Scientist: The site on this DRBM domain-containing protein from Rhizoctonia solani mixes greasy side chains with lysines and glutamates, so a binder has to cover nonpolar surface without stranding charges away from water. The target is: MPSPYKFVDPRIKPYSAQLQECSERHKFELESKSTTKKENGYDVHEFYFIVNGIAYTQYMAISSTLKEAKNKAAGFIISSGVLEQFTG

The starting binder, a nanobody, is: EVQLVESGGGQVETGGSLRLSCQASGSPFSLYAFAWFRQRPGKEREFVATITAGGDLTTYGSSVKGRFTISRDNAKSTVYLQMNSLKPEDTAVYYCYAAWRGSSSWGQGTQVTVSS

Structure prediction before any mutation:
Amino acid sequence: MPSPYKFVDPRIKPYSAQLQECSERHKFELESKSTTKKENGYDVHEFYFIVNGIAYTQYMAISSTLKEAKNKAAGFIISSGVLEQFTG
Amino acid sequence: EVQLVESGGGQVETGGSLRLSCQASGSPFSLYAFAWFRQRPGKEREFVATITAGGDLTTYGSSVKGRFTISRDNAKSTVYLQMNSLKPEDTAVYYCYAAWRGSSSWGQGTQVTVSS
Repeated sequence: MPSPYKFVDPRIKPYSAQLQECSERHKFELESKSTTKKENGYDVHEFYFIVNGIAYTQYMAISSTLKEAKNKAAGFIISSGVLEQFTG
Repeated sequence: EVQLVESGGGQVETGGSLRLSCQASGSPFSLYAFAWFRQRPGKEREFVATITAGGDLTTYGSSVKGRFTISRDNAKSTVYLQMNSLKPEDTAVYYCYAAWRGSSSWGQGTQVTVSS
């Protein structure tokens, strides 16, 4: 069995990159859904992950850029404890 | 469609505090993720804070982290933004935003003015 992925401070490596590496180490499927809502000169990005086919809409993140929304949603998944069922 | 009404804006001196409220109606509150955005004079609307639908996980824009706190009260169908240590650069119209499965709504905004 591979050793559990060790998450680090996101200033060292973005949460989205860490989540991808975790999925590769522990062999779980990782997909995502993004929605962009356009408003008079600004965008709102909504992002959530789909982990082994389970859509985690309760951990949707909202932000001004797609990159921020993705990293925030990854941070929510990492902080939620959801990944313990796939890494333990 | 969820409808959102912000309140609690006003004028406050630098270093002061305000609490904004966003009352939601017309759809099940607990399904929605919420965010606060703001539009400073002459600037585009920018992200301030978000709170998850499924739990009390939150994240913040770098300029407000440590000073602002987003929270929600499902029994009152209300989202809050507690703003502490306010600065003149926090002067903006603050907007509540809700999203769930392709559905989204904005409030009409509430003005916050921070004077020196």

How do they meet?

Colleague: The structures and every effect on binding are a model's predictions, with no assay behind them. Numbering runs sequentially along each chain, not by an antibody scheme. The binder's framework, CDR1 and CDR3 cover the target's strands around Val44 and Ile62, while CDR2 lies against target Tyr59 and the helix carrying Phe76.

Scientist: Which direction does the predicted affinity move with Y97R?

Colleague: Sharply downward. Binder Tyr97, in CDR3, rests on target Val44 and Ile62 and hydrogen-bonds to Glu46. The mutant has no reliable pose, so I can only infer that a flexible, charged arginine is a poor substitute for that ring.

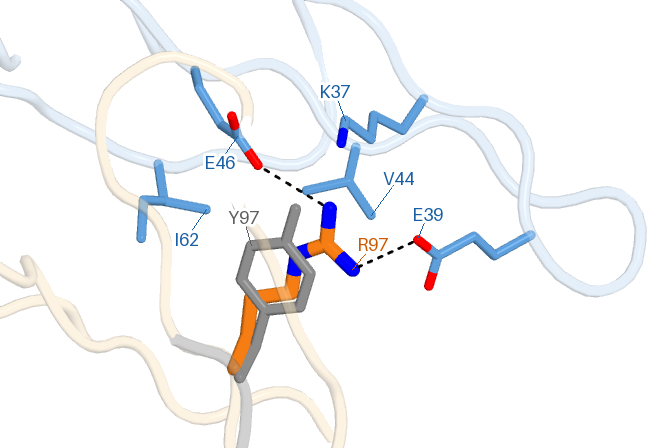
Y97R near target Val44, Glu46 and Ile62, with the old side chain gray, the new one orange and target residues blue. Dashes in these pictures mark polar contacts in a single prediction; a bond that most other predictions lack is treated as absent in the text.

Scientist: Would you categorise S104D as affinity-enhancing, affinity-reducing or affinity-neutral?

Colleague: Strongly affinity-reducing, by prediction. Binder Ser104, in CDR3, hydrogen-bonds to target Lys37. Aspartate might seem a natural partner for lysine, but no dependable binding geometry emerges. Repulsion from the target's nearby Glu39 and Glu46 is one possible reason.

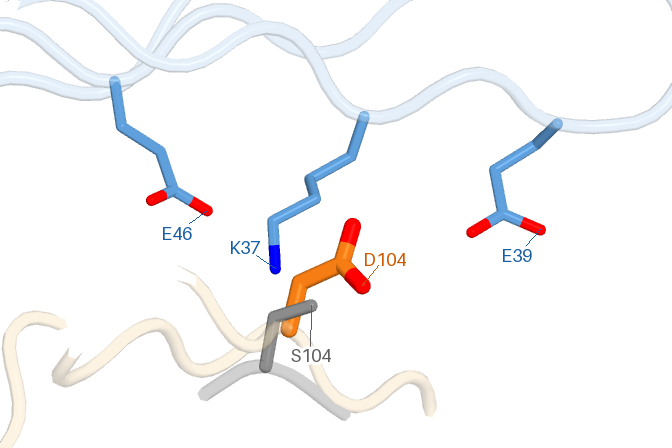
S104D, laid onto the earlier design's pose, beside target Lys37, Glu39 and Glu46.

Scientist: If A33Y went into the binder, would the complex be more or less stable?

Colleague: Much less stable, the model says. Binder Ala33, in CDR1, sits against target Met60 and Ile62. The mutant cannot be placed with confidence, perhaps because a space that suits a methyl group cannot take a ring.

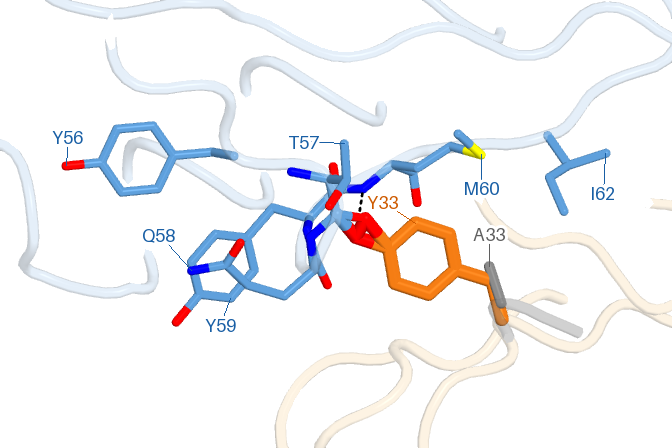
A33Y with target residues Tyr56 through Met60, and Ile62.

Scientist: How does W100Y stack up against the current lead, still the starting design?

Colleague: Ahead of it on predicted binding, so it becomes the current lead. Binder Trp100, in CDR3, has no lasting contact with the target. Tyrosine grazes target Thr57 and Met60, and binder Arg101 now settles against that same threonine. The smaller ring may let the loop approach more closely.

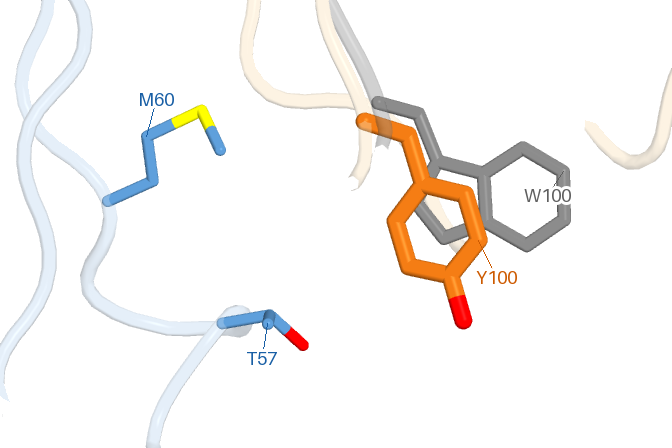
W100Y beside target Thr57 and Met60.

Scientist: With that edit kept, which way does T52L move the affinity?

Colleague: Far downward, in the prediction. Binder Thr52, in CDR2, lies against target Tyr59 and Phe76. Leucine ought to suit aromatic neighbours, yet the mutant's pose is uncertain. Its longer reach and different branching may fit badly here.

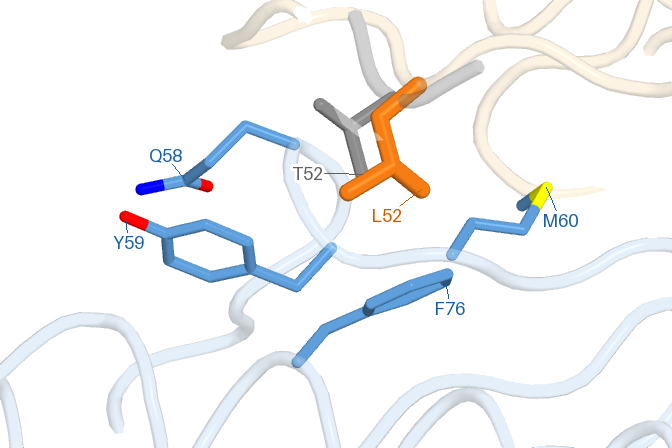
T52L among target Gln58, Tyr59, Met60 and Phe76.

Scientist: Which category does S104Y fall into?

Colleague: Affinity-reducing, as modelled. In the current lead, binder Ser104 only brushes target Lys37 and Glu46. Tyrosine leans on the lysine, so lost contact does not explain the result. Its bulk may be awkward in this charged corner.

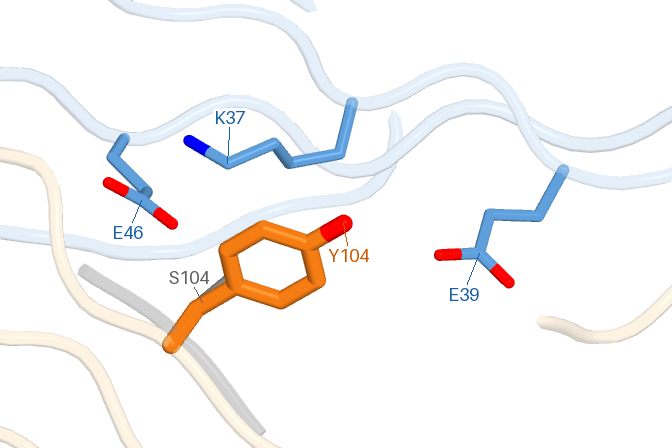
S104Y next to target Lys37, Glu39 and Glu46.

Scientist: Would T59E make the complex more or less stable?

Colleague: More stable, by prediction, and the edit joins W100Y in the current lead. Binder Thr59, in CDR2, touches Lys72 and Phe76 on the target's helix, and glutamate keeps both contacts. A negative charge near the lysine plausibly helps, although no salt bridge appears.

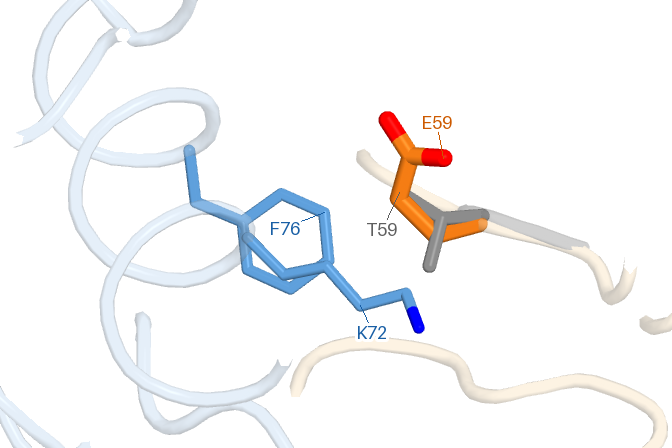
T59E alongside target Lys72 and Phe76.

Scientist: How does T52I compare with the current lead?

Colleague: Roughly level in computed binding, and it is not kept. Isoleucine preserves the contacts with target Tyr59 and Phe76. Binder Thr50 gains contact with that phenylalanine, while binder Ala53 loses a backbone hydrogen bond to target Gln58. Isoleucine branches at the beta carbon as threonine does, which may be why it is tolerated where leucine is not.

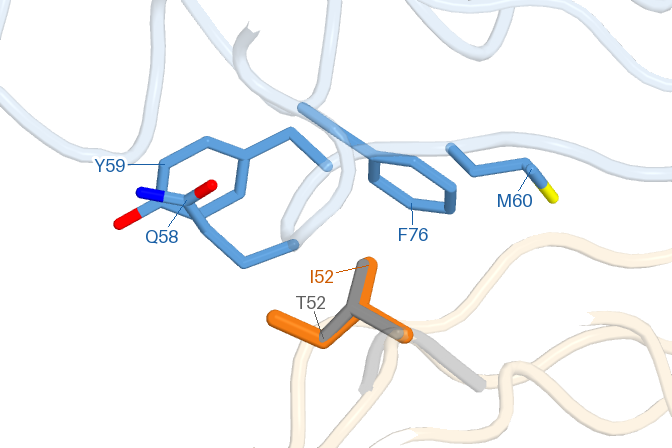
T52I among target Gln58, Tyr59, Met60 and Phe76.

Scientist: Where does the expected affinity go with Y97L?

Colleague: Steeply downward. Leucine still reaches target Ile62 but gives up Val44 and the hydrogen bond to Glu46. Binder Trp106 also loses its hydrogen bond to target Glu39. Greasiness alone seems insufficient where tyrosine offers both a broad ring and a polar tip.

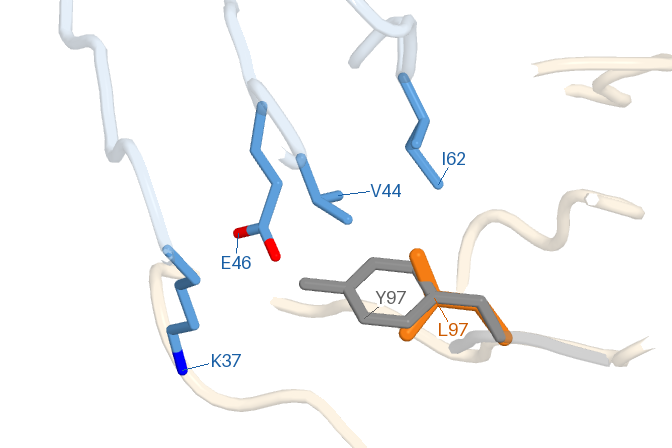
Y97L with target Lys37, Val44, Glu46 and Ile62.

Scientist: Is L57T enhancing, reducing or neutral for affinity?

Colleague: It is predicted to reduce it greatly. Binder Leu57, in CDR2, spans target Tyr59 and the helix residues Phe76, Ser79 and Ser80. Threonine retains only the phenylalanine, and is probably too short and polar to cover this patch.

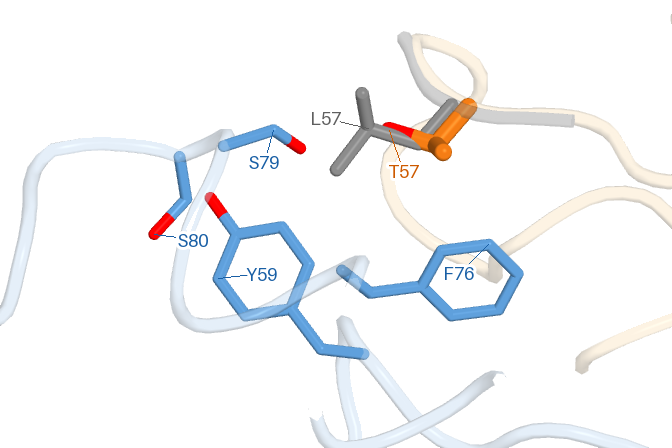
L57T facing target Tyr59, Phe76, Ser79 and Ser80.

Scientist: With T52D in the binder, does the complex gain or lose stability?

Colleague: It loses stability in the model. Aspartate stays against target Phe76 but lets go of Tyr59, and a new contact between binder Thr50 and target Ile62 does not make up for it. Shielding a carboxylate from water beside aromatic rings is likely costly.

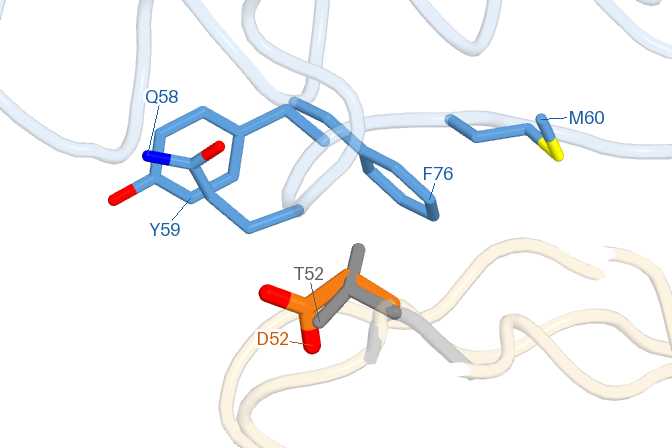
T52D among target Gln58, Tyr59, Met60 and Phe76.

Scientist: Where does L57I stand against the current lead?

Colleague: About level on predicted binding, so leucine stays. Isoleucine holds target Tyr59, Phe76 and Ser80, dropping only Ser79. That suggests a sizeable nonpolar side chain matters more here than its exact shape.

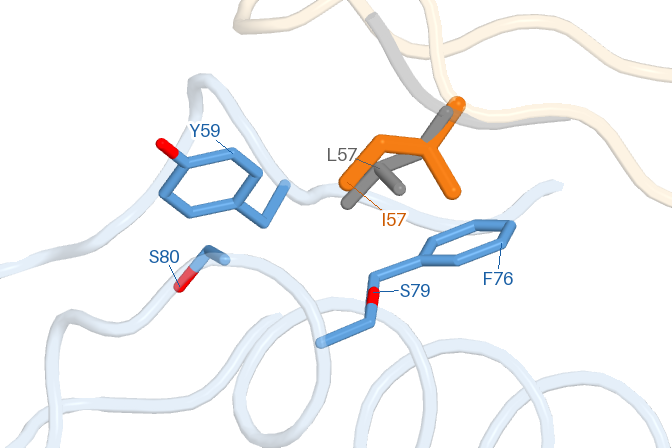
L57I facing target Tyr59, Phe76, Ser79 and Ser80.

Scientist: Which direction does affinity move if Y97R goes into the current lead?

Colleague: Far downward in the prediction, as it does from the starting design. This time there is a pose to read: arginine forms salt bridges with target Glu39 and Glu46 and touches Val44, but leaves Ile62, which binder Ala99 now contacts. Salt bridges carry a cost in shedding water, and apparently these cannot replace the ring's fit.

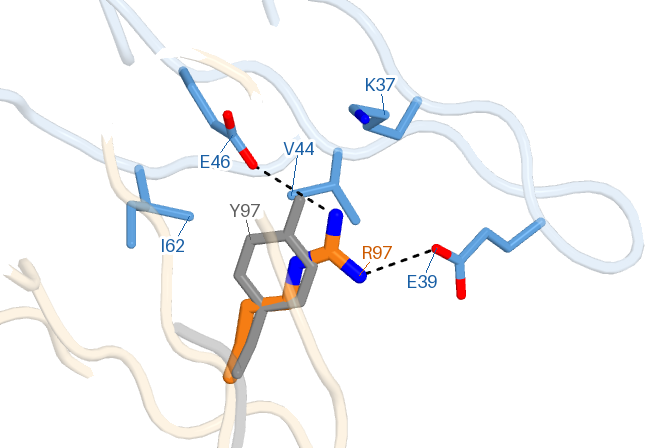
Y97R with target Lys37, Glu39, Val44, Glu46 and Ile62.

Scientist: How would you categorise S104L?

Colleague: As strongly affinity-reducing, in the computation. Binder Ser104 hydrogen-bonds to target Lys37 in the current lead, whereas leucine finds no steady partner. The hydrogen bond from binder Trp106 to target Glu39 goes too. Together with the aspartate and tyrosine mutants, this points to a need for something small, polar and uncharged.

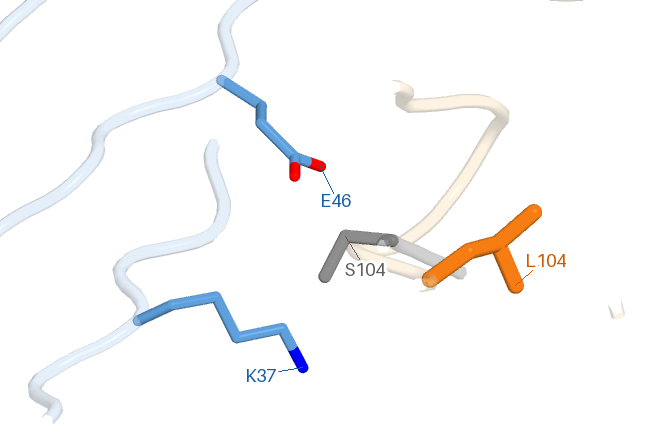
L replacing S at binder position 104 (S104L), near target Lys37 and Glu46.

Scientist: If P28T went in, would the complex be more or less stable?

Colleague: More stable, as predicted, and the edit is carried forward. Neither proline nor threonine at this CDR1 position keeps contact with the target, so the contacts do not explain the gain. Freeing the loop's backbone from proline's constraint might help, but that is conjecture.

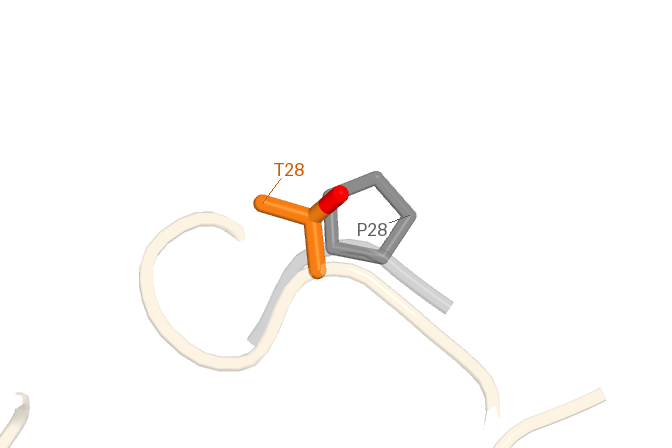
P28T, with no target residue close enough to be drawn.

Scientist: How does L57F stack up against the current lead?

Colleague: Roughly level in modelled binding, so it is not adopted. Leucine here touches target Tyr59, Phe76 and Ser80, and phenylalanine adds Ser79. Binder Tyr97 also gains packing against target Glu46. However, binder Phe47, Thr52 and Ala53 lose their packing against target Ile62, Tyr59 and Gln58, respectively, so the changes may cancel.

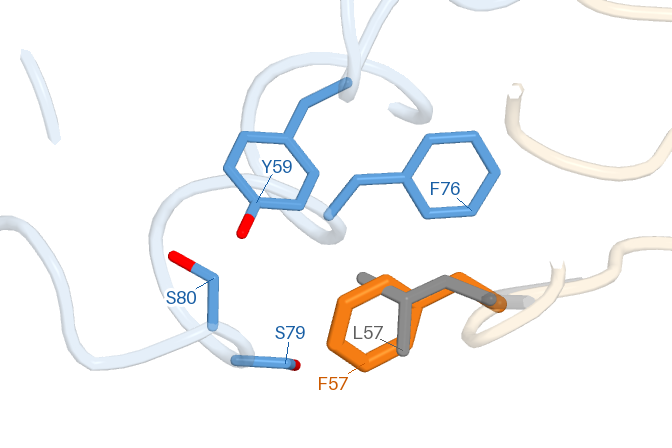
L57F facing target Tyr59, Phe76, Ser79 and Ser80.

Scientist: Which design comes out best overall?

Colleague: W100Y+T59E+P28T, which is predicted to bind far better than the start, with a confidently modelled interface. Its sequence is: EVQLVESGGGQVETGGSLRLSCQASGSTFSLYAFAWFRQRPGKEREFVATITAGGDLTEYGSSVKGRFTISRDNAKSTVYLQMNSLKPEDTAVYYCYAAYRGSSSWGQGTQVTVSS

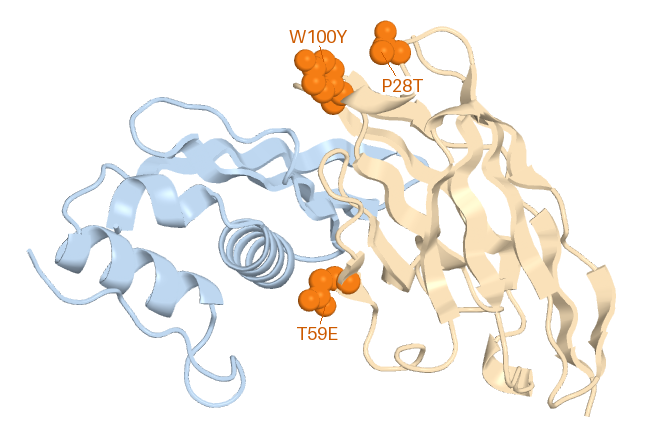
The whole final complex, with the target pale blue, the binder pale orange and the side chains of W100Y+T59E+P28T as orange spheres.

Scientist: So what does this target want from a binder?

Colleague: The predictions favor close nonpolar cover of two patches. On the strands, target Val44 and Ile62 are covered by binder Phe37 and Tyr97, flanked by Ala33, Ala35, Phe47 and Trp106. Tyrosine is preferred at binder position 97, probably because it combines packing with a hydrogen bond to target Glu46. At target Tyr59 and Phe76, binder position 57 does well with leucine, isoleucine or phenylalanine, and position 52 with beta-branched threonine or isoleucine.

Around those patches, the predictions favor binder Ser104 by target Lys37, binder Glu59 by target Lys72, tyrosine over tryptophan at binder position 100, and threonine over proline at 28. The framework contacts are never edited, so their importance rests on the modelled structure alone.

In the binder, the predictions argue against a large ring at 33, leucine or aspartate at 52, a short polar residue at 57, arginine or leucine at 97, and bulk or negative charge at 104. An opposite charge nearby on the target is not reason enough to replace a side chain that already fits.